Student: Here are the target, the sulfur reduction protein DsrE from Pseudomonadota, and the starting antibody Fv.

Target: MRLCLLINPTDHWQHAVKYAHQLAMATEDKHQLIGVFFYGTAANIITDSQEQSKWQSLAKTPLYICRTMMDDFKLSDESLEQAFTVIGMAPWIGLMEQADRIVEII

Starting design: VH: QVQLVQSGAEVKKPGSSVKVSCKASGGSFINSATSWVRQAPGQGLEWMGGIIPIFGSTNYAQKFQGRVTITADESTSTAYMELSSLRSEDTAVYYCARTRPRKYFQGFPYWGRGTLVTVSS VL: DIQMTQSPSTLSASVGDRVTITCRASEGIYSELAWYQQKPGKAPKLLIYKASYLESGVPSRFSGSRSGTEFTLTISSLQPDDFATYYCQQSVDLPFTFGGGTKVEIK

With each chain numbered sequentially, how does the antibody sit?

Tutor: The light chain makes most of the contacts. Its Tyr30 lies against target Arg67, Met70, Asp77 and Val86, while its Glu27 and Asp93 form salt bridges with Arg67. Heavy Phe105 covers target Tyr64, Ile87 and Pro91. All structures and binding effects here are computed by a prediction model, not measured.

Student: What does the opening round, light Y49I with light D93Y, do?

Tutor: It gives a large predicted loss. Tyr49's hydrogen bond to target Gln82 and Asp93's salt bridge are no longer possible, but the model cannot place this variant reliably, so its contacts are unknown.

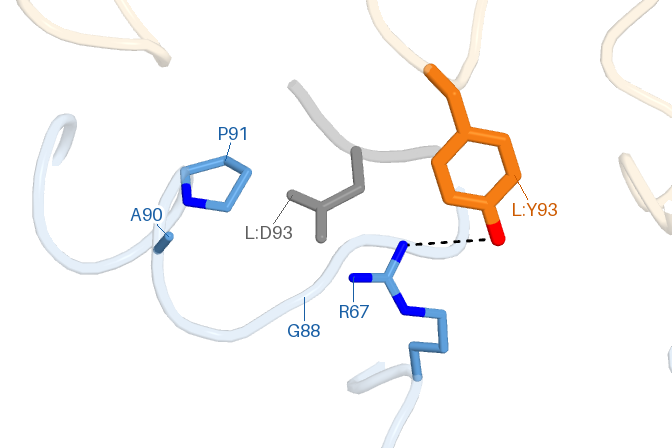
Light D93Y near target Arg67 and Pro91, with the old side chain gray, the new one orange and target residues blue. Here and below, any dashes link polar atoms that lie close in one sampled model; a bond that most other predictions lack is treated as absent in the text.

Student: And light Y30V with light Y49M?

Tutor: Predicted affinity is lower. Val30 still meets target Met70, Asp77 and Val86, but loses the tyrosine's packing on Arg67 and hydrogen bonds to Asp71. Met49 only grazes target Gln82. Either loss could be responsible.

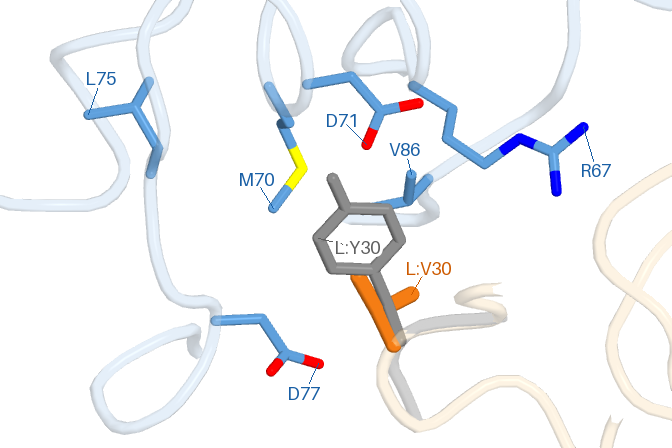
Light Y30V among target Arg67, Met70, Asp71 and Val86.

Student: What about heavy S57A with light L94F?

Tutor: That is a predicted gain, and it becomes the baseline. Ala57 touches target Gln98, where serine had no steady contact. Phe94 covers target Ala90 as well as the Pro91 that leucine reached. Both add packing, so the credit cannot be divided.

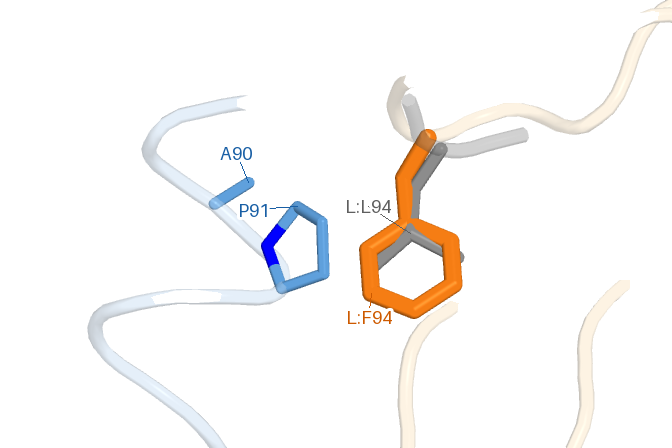
Light L94F beside target Ala90 and Pro91.

Student: Suppose light Y30N and light Y49T come next?

Tutor: They are expected to hurt badly. Asn30 retains only target Val86, and Thr49 loses the hydrogen bond to target Gln82. These smaller side chains probably lack the tyrosines' reach.

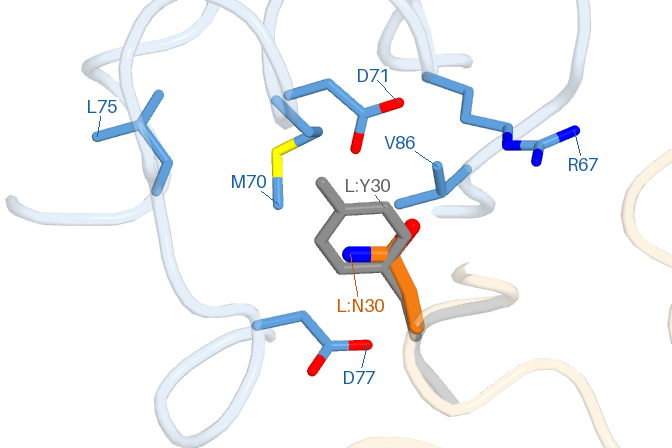
Light Y30N with target Arg67, Asp71 and Val86.

Student: How do light E27Y and light D93T fare?

Tutor: The pair is predicted to be harmful. Both salt bridges to target Arg67 disappear: Tyr27 merely rests against it, and Thr93 hardly reaches it. Neutral side chains likely complement its positive charge less well.

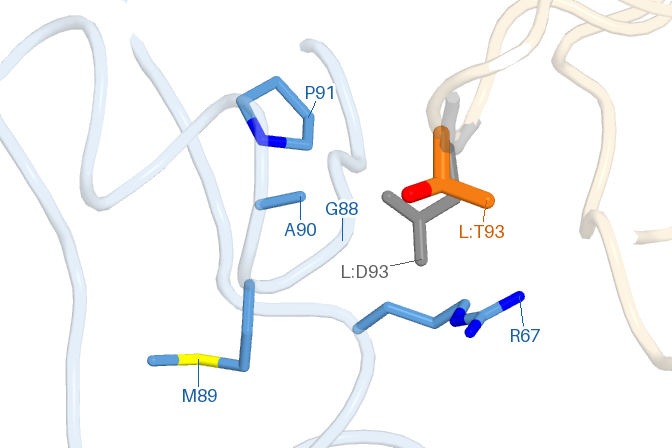
Light D93T near target Arg67 and Gly88.

Student: And light Y30R with light D93V?

Tutor: Predicted affinity is far lower, and no trustworthy pose emerges. Replacing the ring with a positive charge and removing an acid might both be unfavorable near target Arg67, but that is conjecture.

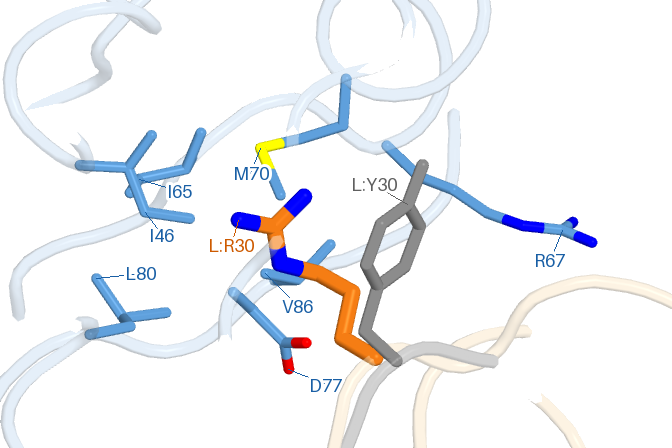
Light Y30R laid onto the baseline's pose, near target Arg67, Met70 and Asp77.

Student: What happens with light E27D and light D93S?

Tutor: A large predicted loss. Asp27 preserves its salt bridge to target Arg67, whereas Ser93 gives up that pairing and the packing on target Gly88. This points toward the missing acid at 93, though shortening residue 27 may also cost something.

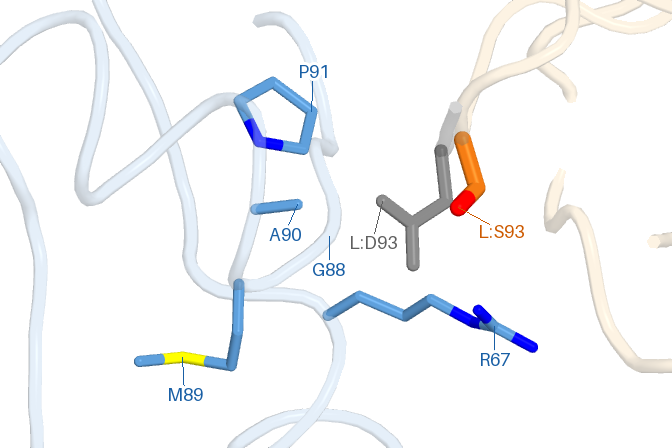
Light D93S near target Arg67 and Gly88.

Student: How about heavy I52P with light V92R?

Tutor: They are predicted to be very harmful, leaving the pose uncertain. Ile52 only skimmed target Leu95, but Val92 nestled against target Arg67, Val86 and Ile87, its backbone bonded to Gly88. Arginine may be too bulky and positive there, or proline may distort the heavy loop.

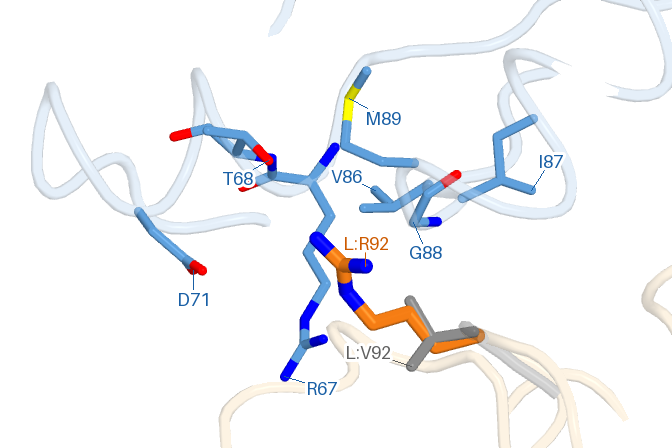
Light V92R laid onto the baseline's pose, among target Arg67, Val86 and Ile87.

Student: And heavy I52F with heavy F55Y?

Tutor: Predicted affinity is about level, so the baseline stays. Phe52 gains packing on target Gly94, Leu95 and Gln98. Tyr55 hydrogen bonds to target Arg2 and Asp100 but gives up the phenylalanine's contact with Ile34 and Leu95. The gains and losses may cancel.

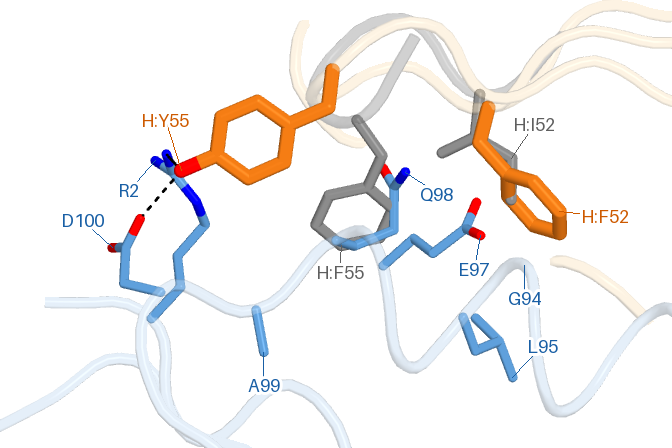
Heavy F55Y and I52F near target Arg2, Leu95, Gln98 and Asp100, with the old binder laid onto the new pose.

Student: What of heavy A33G with light Y53K?

Tutor: That combination is expected to hurt greatly. Lys53 largely loses the ring's contact with target Gln82, and light Glu32 slips off target Thr85. Heavy 33 has no steady contact either way, so these shifts hardly explain so big a drop.

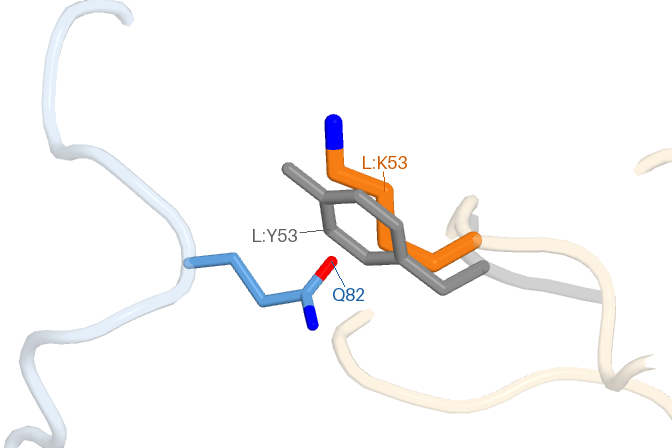
Light Y53K beside target Gln82.

Student: And heavy R102S with light K50L?

Tutor: Another large predicted loss. Heavy 102 only brushes the target before and after. Leu50 leans on target Gln82 but cannot make lysine's hydrogen bond to the backbone of target Phe84, which suggests a donor is useful there.

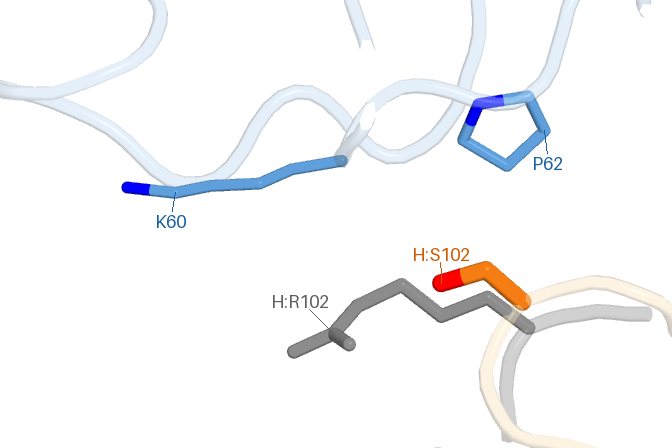
Heavy R102S near target Lys60 and Pro62.

Student: How does heavy F55Y do alongside light S31K?

Tutor: This round is expected to help, and both changes enter the baseline. Tyr55 trades target Leu95 for a hydrogen bond to Gln32. Serine at light 31 bonded only to target Asp77, while lysine reaches the backbone of Asp77, Glu78 and Leu80. Its length and charge plausibly suit that acidic loop, although its effect isn't isolated.

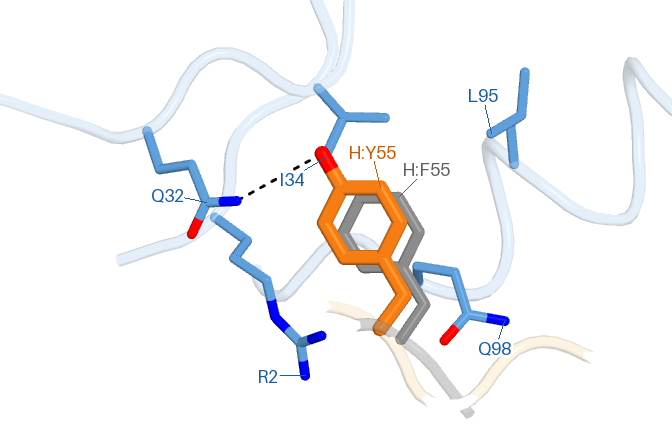
Heavy F55Y among target Arg2, Gln32, Ile34 and Gln98.

Student: What about heavy K103P with heavy G107N?

Tutor: Predicted affinity falls. Neither position held the target steadily, and neither does now. Heavy Phe105 loses target Thr85 and light Lys31 loses its bond to target Leu80, so an altered loop shape may be acting indirectly.

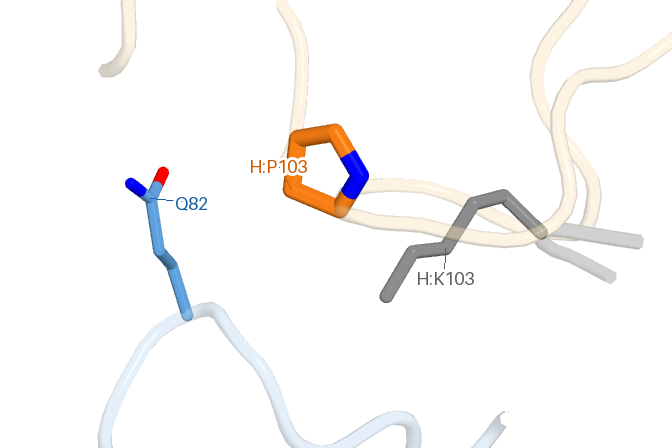
Heavy K103P near target Gln82, with the old binder laid onto the new pose.

Student: And heavy Y55R with light D93E?

Tutor: They are predicted to be helpful, and both carry forward. Arg55 leaves the tyrosine's target partners Arg2, Gln32 and Ile34, forming a salt bridge with Asp100 and hydrogen bonds with Gln98. Glu93 loses the bridge to target Arg67 and settles against Pro91. That bridge therefore seems dispensable, though the retained negative charge may still matter.

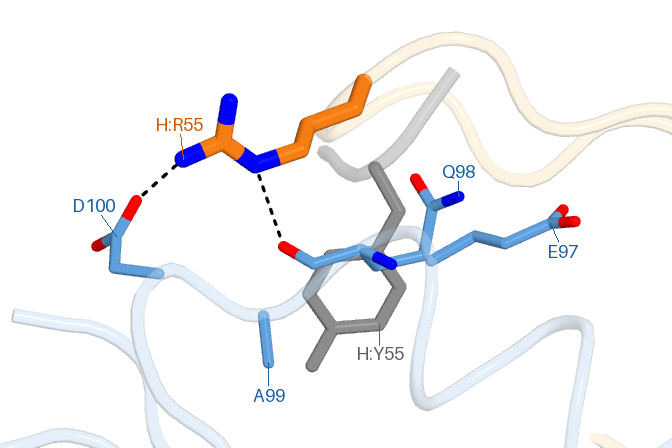
Heavy Y55R beside target Gln98 and Asp100, with the old binder laid onto the new pose.

Student: What do heavy I52Y and light F96N bring?

Tutor: They are predicted to be harmless but no improvement, so neither is kept. Tyr52 adds packing on target Gly94 and Leu95 and a bond to the backbone of Pro91. Asn96 loses a faint touch on that proline, and light Tyr49 loses its bond to target Gln82, perhaps offsetting the additions.

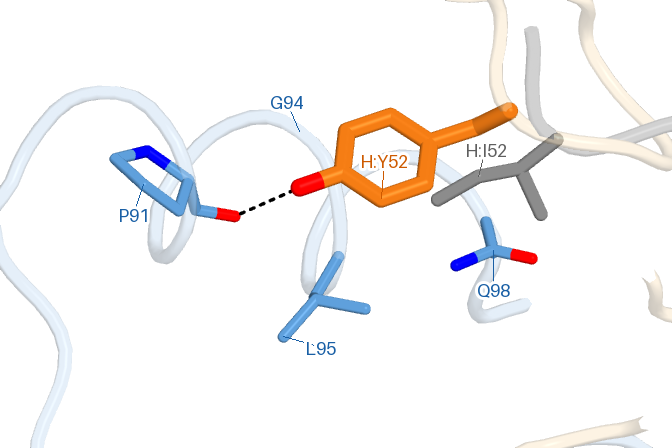
Heavy I52Y with target Pro91, Gly94, Leu95 and Gln98.

Student: And heavy R55L with heavy A57T?

Tutor: The result is a predicted loss. Leu55 lies on target Gly94 and Leu95 but forfeits the salt bridge to Asp100, and Thr57 loses alanine's marginal contacts. The missing charge is a plausible cause, though not a proven one.

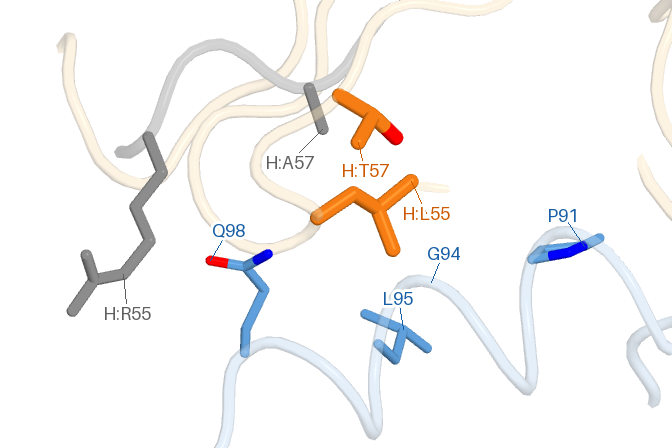
Heavy R55L and A57T near target Gly94, Leu95 and Gln98, with the old binder laid onto the new pose.

Student: Which design comes out best overall?

Tutor: The one carrying heavy F55R and S57A with light S31K, D93E and L94F. Its predicted affinity is far higher than the start's, and its interface is modelled with confidence.

Final design: VH: QVQLVQSGAEVKKPGSSVKVSCKASGGSFINSATSWVRQAPGQGLEWMGGIIPIRGATNYAQKFQGRVTITADESTSTAYMELSSLRSEDTAVYYCARTRPRKYFQGFPYWGRGTLVTVSS VL: DIQMTQSPSTLSASVGDRVTITCRASEGIYKELAWYQQKPGKAPKLLIYKASYLESGVPSRFSGSRSGTEFTLTISSLQPDDFATYYCQQSVEFPFTFGGGTKVEIK

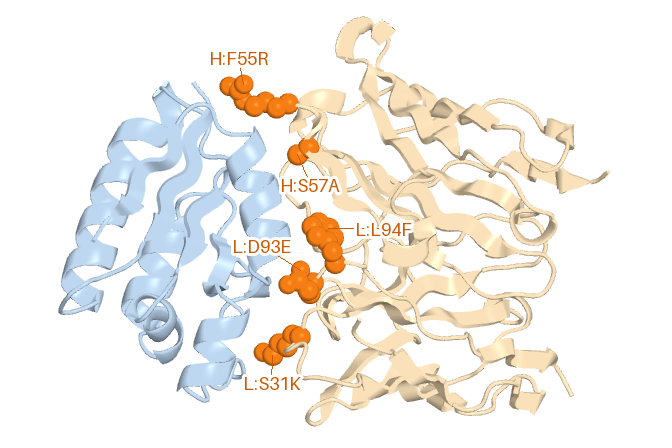
The whole final complex, with the target pale blue, the binder pale orange and side chains that differ from the start as orange spheres.

Student: So what does this target want from a binder?

Tutor: Since changes always come in pairs, single positions remain inferences. Around target Arg67, the predictions favor tyrosine at light 30, a compact hydrophobic residue at light 92, and acids at light 27 and 93. Near target Pro91 they favor the rings of light Phe94 and heavy Phe105. Positive side chains suit the acidic spots: light Lys31 at target Asp77 and heavy Arg55 at target Asp100. Along target Gln82 to Val86, they favor keeping light Glu32, Tyr49, Lys50 and Tyr53.

They argue against replacing those light tyrosines, neutralizing light 93, crowding target Arg67 with arginines, or putting proline into the heavy loops. Larger rings at heavy 52 add contacts without a predicted gain in the pairs tried.